# Reshaping a nanobody's interface with a HicB-like antitoxin domain protein

The starting design was a nanobody modelled against a bacterial protein containing a HicB-like antitoxin domain. It sat across an acidic strand of the target and the neighbouring helix. All structures and binding effects described here were computed, and none were measured.

Target sequence: MNENYIYPIKIKKEEGVFLITFPDFPEQMTEAEEESGVIRSAQEVLALCIIENEEQGIENPEPSMESALELEKGEKIVYVHVWMPYFRTITKEIYVKKTLTIPQRLDLLAKEKNINFSAVLVNGLKQELGLIDVQQQALDLARELRQELERFRTVREAFEKDRNTD

Starting nanobody: QVQLVESGGGLVQAGGTLKLSCAASGSIASFNAMAWYRQAPGKQRELVASITLLGGTDYADSVKGRFTISKDNAENTLYLRMNSLKPEDTAVYYCKARRSIGLKSYPYWGQGTQVTVSS

Residues are numbered sequentially along each chain, without an antibody numbering scheme. The binder's CDR2 loop hydrogen-bonded to Glu44 on the target helix, with binder Leu54 resting in a largely hydrophobic patch around target Leu48. CDR1 and CDR3 met the target near Met29 and Glu31, while framework residues Tyr37 and Leu47 lay against target Glu33.

## CDR2 and the target helix

The first step combined Leu53Ile in CDR2 with Gly102Asp in CDR3. Leu53's backbone had bonded to target Glu44, and Gly102 had grazed target Met29. This binder was predicted to bind far more weakly than the parent sequence, meaning the best design so far. It could not be placed reliably, leaving the cause unclear.

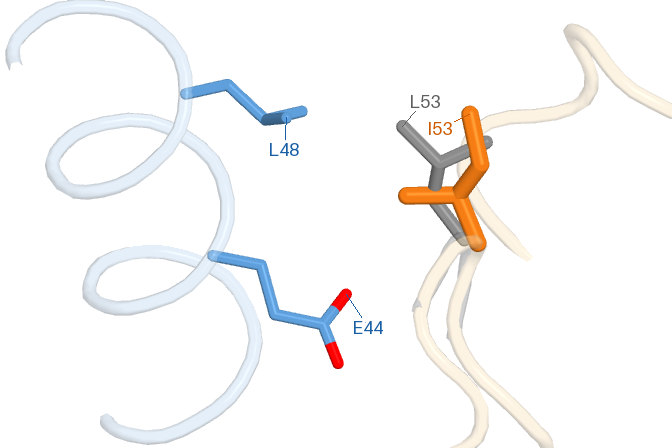
Leu53Ile overlaid on the parent's pose near target Glu44 and Leu48, with the old side chain gray, the new one orange and target residues blue. Only one of the repeated predictions is pictured each time, with dashes for its possible hydrogen bonds; only those that persist from model to model count as bonds in the text.

Next came Thr52Tyr, Leu53Ile and Gly56Ser, all in CDR2. Thr52 and the Leu53 backbone had bonded to target Glu44, while Gly56 had brushed target Arg40 and Glu44. Next to the parent, this variant was predicted to bind better, and it became the parent sequence.

In a shifted pose, Tyr52 lay against target Ala32, Gly37 and Ser41 and bonded to the Glu33 backbone. Ile53 reached target Leu48, and Ser56 bonded to Glu44 through both backbone and side chain. Plausibly, the aromatic ring filled space beside small target residues while serine took over threonine's polar role.

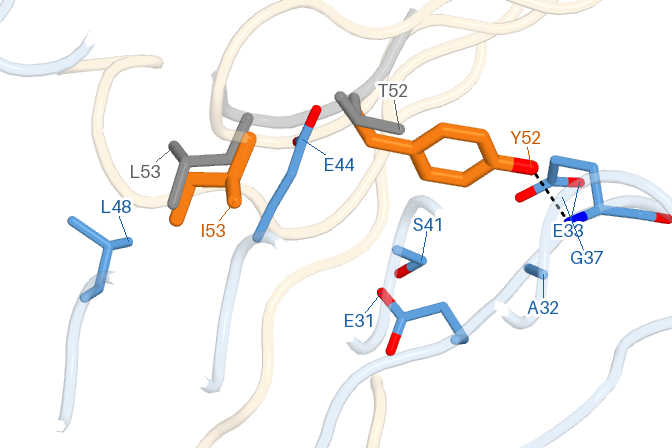
Thr52Tyr and Leu53Ile with target Ala32, Glu33, Gly37, Ser41, Glu44 and Leu48.

Tyr52Val, Ser56Gln and Ser100Asp followed. Tyr52 had bridged the target's strand and helix, Ser56 had held target Glu44, and Ser100 in CDR3 had touched target Met29. With these swaps, the complex was expected to be far less stable. No dependable pose emerged, though valine probably could not span the space tyrosine had filled.

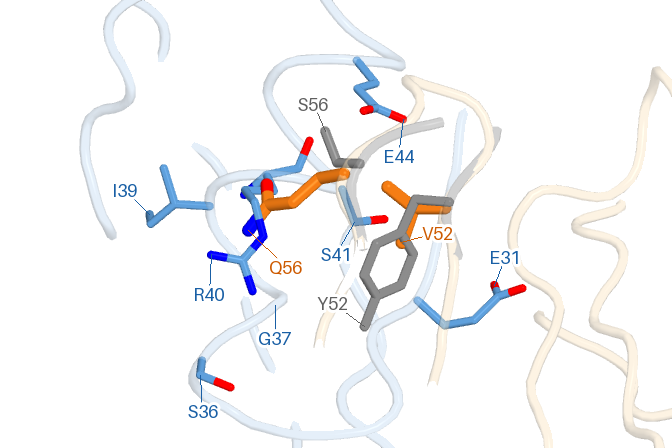
Tyr52Val and Ser56Gln overlaid on the parent's pose near target Gly37, Ser41 and Glu44.

Another step joined Ala33His in CDR1 to Tyr52Leu and Ile53His. Ala33 had skimmed target Glu31 and Glu33, Tyr52 had bonded to the Glu33 backbone, and Ile53 had met target Glu44 and Leu48. This binder was predicted to bind more weakly than the parent. His33 gained a bond to Glu33, but the pose moved, Leu52 touched only the helix, and His53 lacked the backbone bond to Glu44. The CDR2 losses may have outweighed the gains.

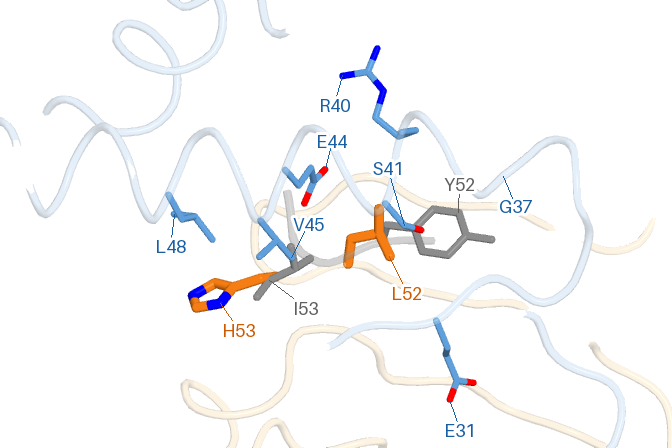
Tyr52Leu and Ile53His with target Arg40, Ser41, Glu44 and Leu48.

Tyr52Trp, Leu54Ile and Thr57Phe came next. Tyr52 had covered target Gly37 and Ser41, Leu54 had nestled among target Leu48, Phe87, Thr91 and Ile94, and Thr57 had grazed target Arg40. Compared with the parent, the variant's modelled binding was far worse. Its placement was uncertain, so crowding by the larger rings is only a guess.

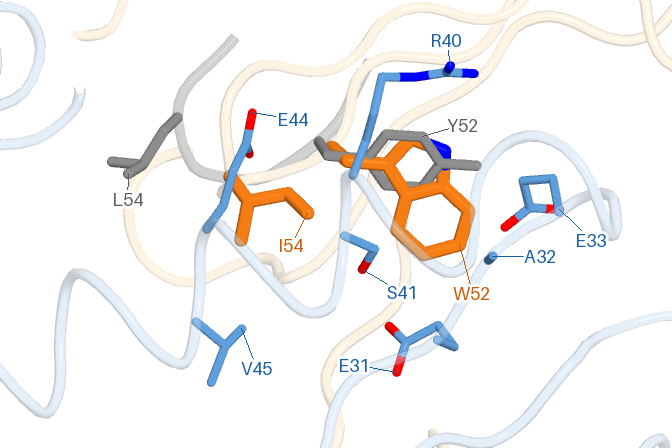
Leu54Ile and Tyr52Trp overlaid on the parent's pose near target Glu33, Ser41 and Glu44.

Ala29Ser was then paired with the reversion Tyr52Thr. Ala29 in CDR1 had no steady contact, whereas Tyr52 had reached from target Ala32 to Ser41. Given these swaps, the complex was predicted to be less stable. Thr52 recovered its bond to target Glu44, but the pose shifted, costing Ile53 its contact with target Leu48 and Ser56 its backbone bond to Glu44. Since Ser29 also stayed clear of the target, losing tyrosine was the likelier cause.

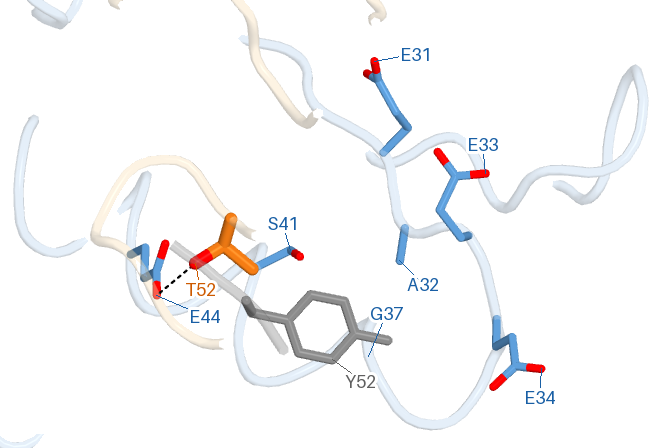
Tyr52Thr with target Ala32, Glu33, Gly37, Ser41 and Glu44.

## Across the helix and strand

Ser56Arg, Arg98Lys and Ser105Asp spanned CDR2 and CDR3. Ser56 had bonded to target Glu44, Arg98 had leaned on target Val17 and Glu31, and Ser105 had bonded to Glu31. This binder was computed to bind far more weakly than the parent. There was no trustworthy pose, but Asp105 might have been repelled by Glu31.

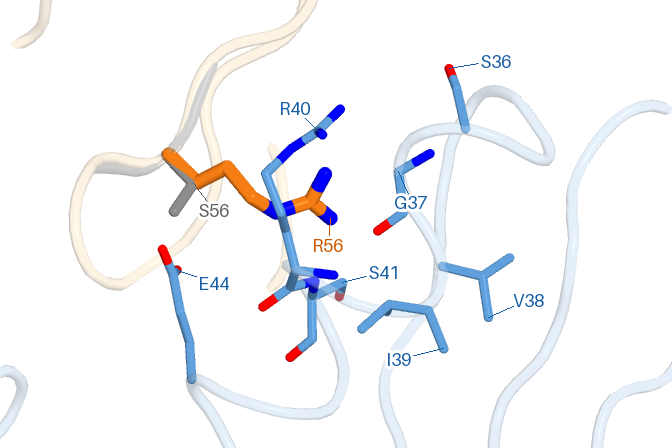
Ser56Arg overlaid on the parent's pose near target Arg40, Ser41 and Glu44.

The following step made Gly55Asp, Ser100Thr and Leu103Gly. Gly55 had brushed target Glu44, Ser100 had rested on target Met29, and Leu103 had skimmed the loop carrying it. Beside the parent, this variant was predicted to bind worse. Thr100 kept the Met29 contact, but binder Ser105 lost its bond to target Glu31. Asp55 also put a negative charge near Glu44, a possible penalty.

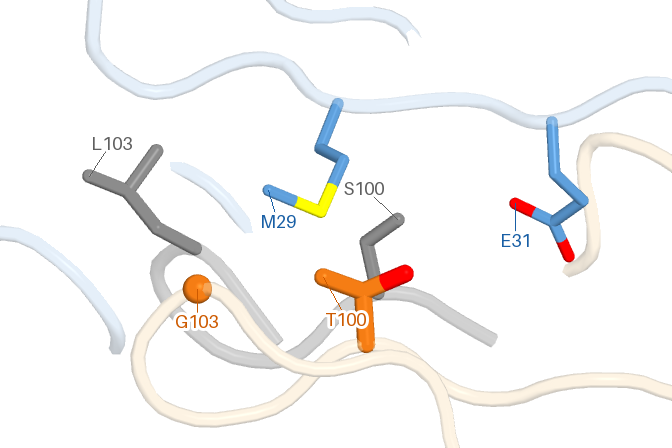
Ser100Thr and Leu103Gly near target Met29 and Glu31, with the old binder overlaid on the new pose.

Ile53Tyr, Asp58Tyr and Leu103Ile arrived together. Ile53 had touched target Leu48, Asp58 had formed a salt bridge with target Arg40 and a hydrogen bond with Ser36, and Leu103 had made only glancing contacts. With these changes, the modelled complex was far less stable. No clear arrangement emerged, although tyrosine could not have supplied aspartate's charge.

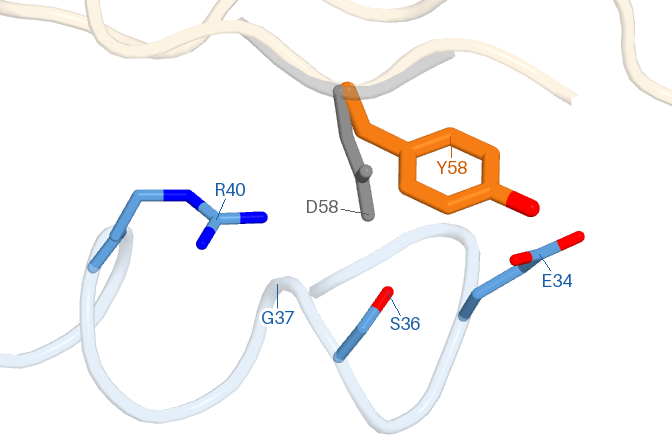
Asp58Tyr overlaid on the parent's pose near target Glu34, Ser36 and Arg40.

Tyr52Thr then returned alongside Leu54Phe. Tyr52 had linked the target's strand and helix, and Leu54 had occupied its hydrophobic patch. This binder was predicted to bind far more weakly than the parent, and its position was unresolved. Tyr52Thr had cost less with Ala29Ser, suggesting that phenylalanine added a problem of its own.

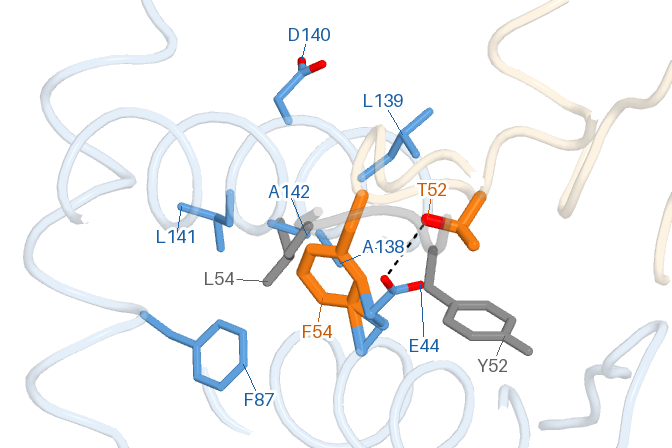
Leu54Phe and Tyr52Thr with target Glu44, Phe87 and Ala138 through Ala142.

## CDR3 and the loop around target Glu27

Ile101Arg and Gly102Arg changed neighbouring CDR3 residues. Ile101 had no lasting contact, and Gly102 had only grazed target Glu27 and Met29. Next to the parent, the variant was predicted to bind better, and both swaps were carried forward.

Arg102 lay against target Thr21 and made a backbone-to-backbone hydrogen bond with Glu27, while Arg101 touched the target only lightly. The pose shifted, adding a salt bridge from binder Lys96 to target Glu31 but removing Tyr52's bond to the target Glu33 backbone. Positive charge probably suited this acidic surface, although neither new arginine formed a salt bridge.

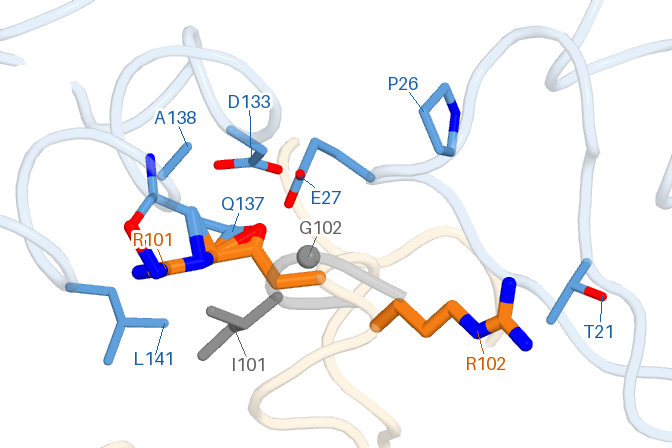
Gly102Arg and Ile101Arg near target Thr21, Glu27 and Asp133, with the old binder overlaid on the new pose.

Ser27Phe and Ser100Met followed. Ser27 in CDR1 had no steady partner, while Ser100 now shared a backbone hydrogen bond with target Met29. With these swaps, the complex was expected to be far less stable. Phe27 reached target Leu129 and Met100 touched target Gln28 and Met29, but the backbone bond vanished, as did Arg102's contact with target Thr21. The longer side chain may have disturbed CDR3's fit.

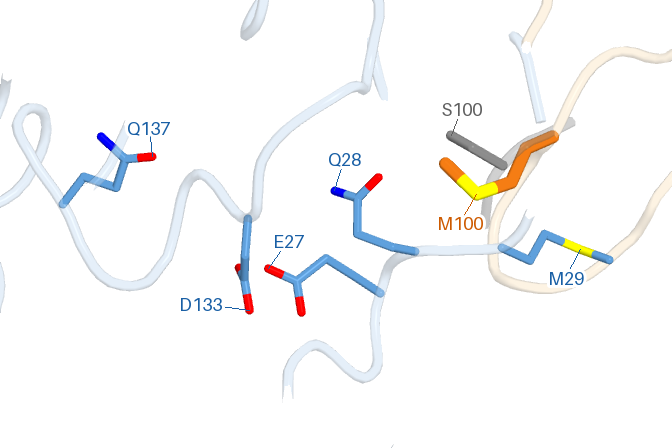
Ser100Met with target Glu27, Gln28 and Met29.

A related step made Ser27Val, Ser100Leu and Arg101Lys. Again Ser27 had been unengaged and Ser100 bonded to target Met29, while Arg101 had brushed the same target loop. This binder was predicted to bind far more weakly than the parent. The pose moved, Val27 found no steady contact, and Leu100 and Lys101 only skimmed the target. Losing the backbone bond again suggested that bulk at position 100 was poorly tolerated.

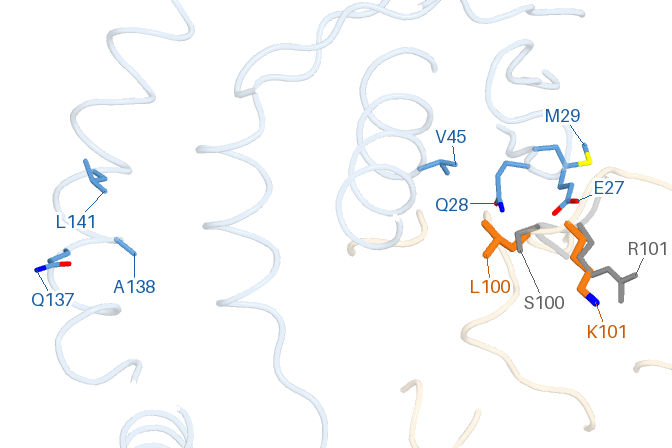
Ser100Leu and Arg101Lys with target Glu27, Gln28 and Met29.

## Target Glu44 and the hydrophobic patch

Back in CDR2, Leu54Thr was paired with Gly55Ser. Leu54 had contacted target Glu44, Leu48, Phe87, Ile90 and Thr91, and Gly55 had grazed Glu44. Relative to the parent, predicted binding was far worse. No reliable pose was found, but a smaller, polar threonine would probably cover the patch poorly.

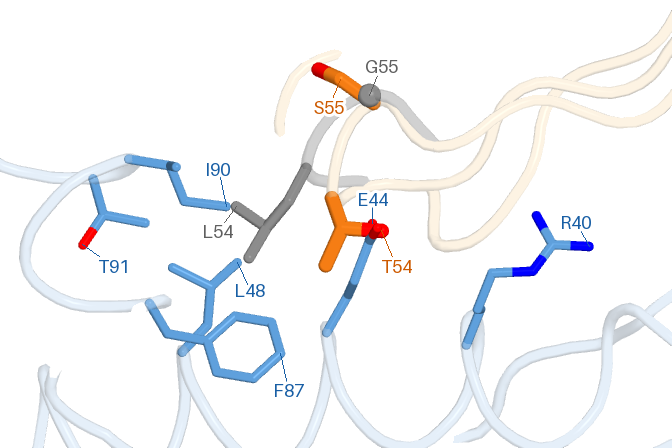
Leu54Thr and Gly55Ser overlaid on the parent's pose near target Glu44, Leu48 and Phe87.

Leu54Val came with Arg101Lys and Arg102Phe. Leu54 had filled the same patch, Arg101 had brushed target Glu27, and Arg102 had held target Thr21 and Glu27. Carrying these swaps, the binder was expected to form a far less stable complex. In the shifted pose, Val54 kept most contacts but missed target Phe87, Lys101 remained peripheral, and Phe102 had no steady contact. Either loop could have caused the decline.

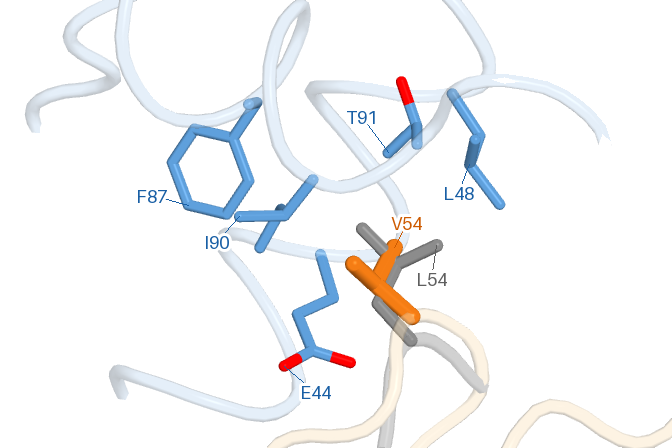
Leu54Val with target Glu44, Leu48, Phe87, Ile90 and Thr91.

The next swaps were Tyr52Trp and Ser56Asp. Tyr52 had rested on target Gly37 and Ser41, and Ser56 had bonded to target Glu44. This binder was predicted to bind far more weakly than the parent. It had no well-defined pose, but replacing a hydroxyl donor with a carboxylate beside Glu44 was plausibly repulsive, and tryptophan may have been too large.

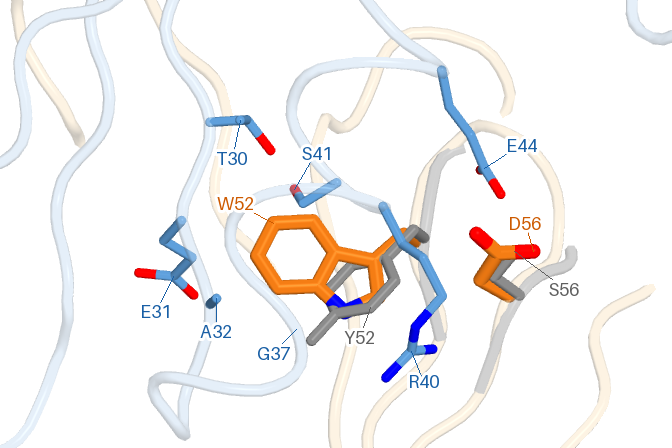
Tyr52Trp and Ser56Asp overlaid on the parent's pose near target Gly37, Ser41 and Glu44.

## Around target Glu31 and Glu33

Asn32Thr and Ala33Arg in CDR1 were combined with Arg99Ala in CDR3. Asn32 had bonded to target Gln28 and the Met29 backbone, Ala33 had touched target Glu31, and Arg99 had skimmed Met29. Next to the parent, this variant was predicted to bind better, and it became the parent sequence.

Arg33 formed salt bridges with target Glu31 and Glu33, while binder Lys96 gave up its bridge to Glu33. Thr32 kept the Met29 bond and added one to target Thr30, and binder Gly55's backbone bonded to target Glu44. Charge pairing offers a likely explanation, though no swap was tested alone.

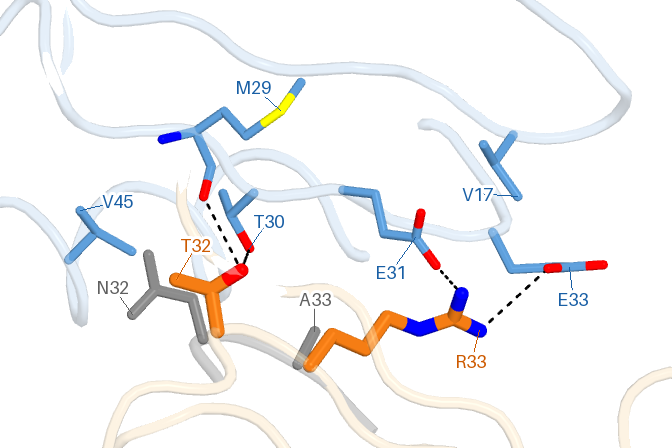
Asn32Thr and Ala33Arg near target Met29, Thr30, Glu31 and Glu33, with the old binder overlaid on the new pose.

Tyr52Lys, Arg98Lys and Arg102Leu followed. Tyr52 had leaned on target Ser41, Arg98 had formed a salt bridge with target Glu31, and Arg102 had bonded to the target Glu27 backbone. With these swaps, the complex was predicted to be far less stable. Without a dependable pose, the contacts could not explain why.

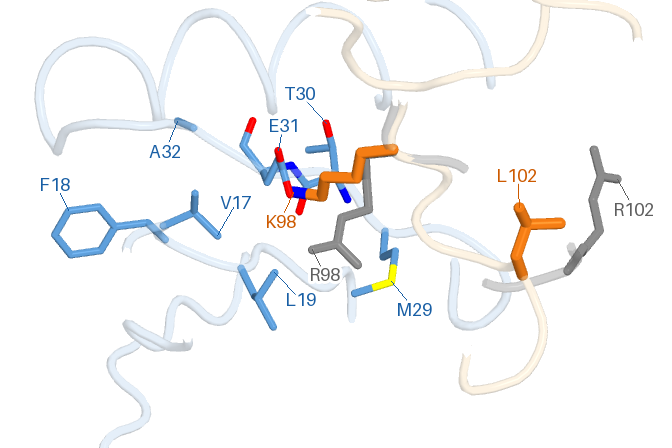
Arg98Lys and Arg102Leu overlaid on the parent's pose near target Val17, Met29 and Glu31.

## The whole interface

The best design carried Asn32Thr, Ala33Arg, Thr52Tyr, Leu53Ile, Gly56Ser, Arg99Ala, Ile101Arg and Gly102Arg. It was predicted to bind far better than the start, with a confidently modelled interface.

Final nanobody: QVQLVESGGGLVQAGGTLKLSCAASGSIASFTRMAWYRQAPGKQRELVASIYILGSTDYADSVKGRFTISKDNAENTLYLRMNSLKPEDTAVYYCKARASRRLKSYPYWGQGTQVTVSS

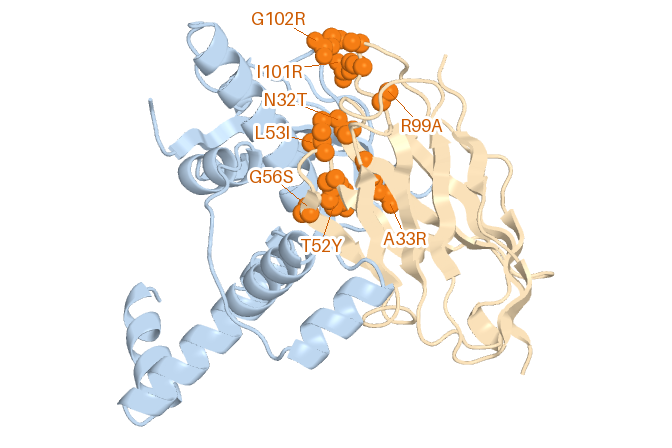
The final complex, with the target pale blue, the binder pale orange and side chains that differ from the start as orange spheres.

Along the target helix, the predictions favored a CDR2 that surrounded Glu44 with hydrogen bonds, from the backbones of binder Leu54, Gly55 and Ser56 and the serine hydroxyl. They also favored Tyr52 against target Ser41, aliphatic Ile53 and Leu54 over target Leu48, and Asp58 opposite target Arg40.

Along the acidic strand and loop, they favored positive side chains: binder Arg33, Lys96 and Arg98 around target Glu31, and Arg101 and Arg102 backbone-bonded to target Glu27. Binder Thr32 and Tyr37 supplied hydroxyls to target Thr30 and Glu33, respectively.

The predictions argued against replacing binder Tyr52 or Leu54, adding bulk at position 100, or placing new acidic residues near the target's glutamates. Because every step changed several residues, each of these preferences remains an inference.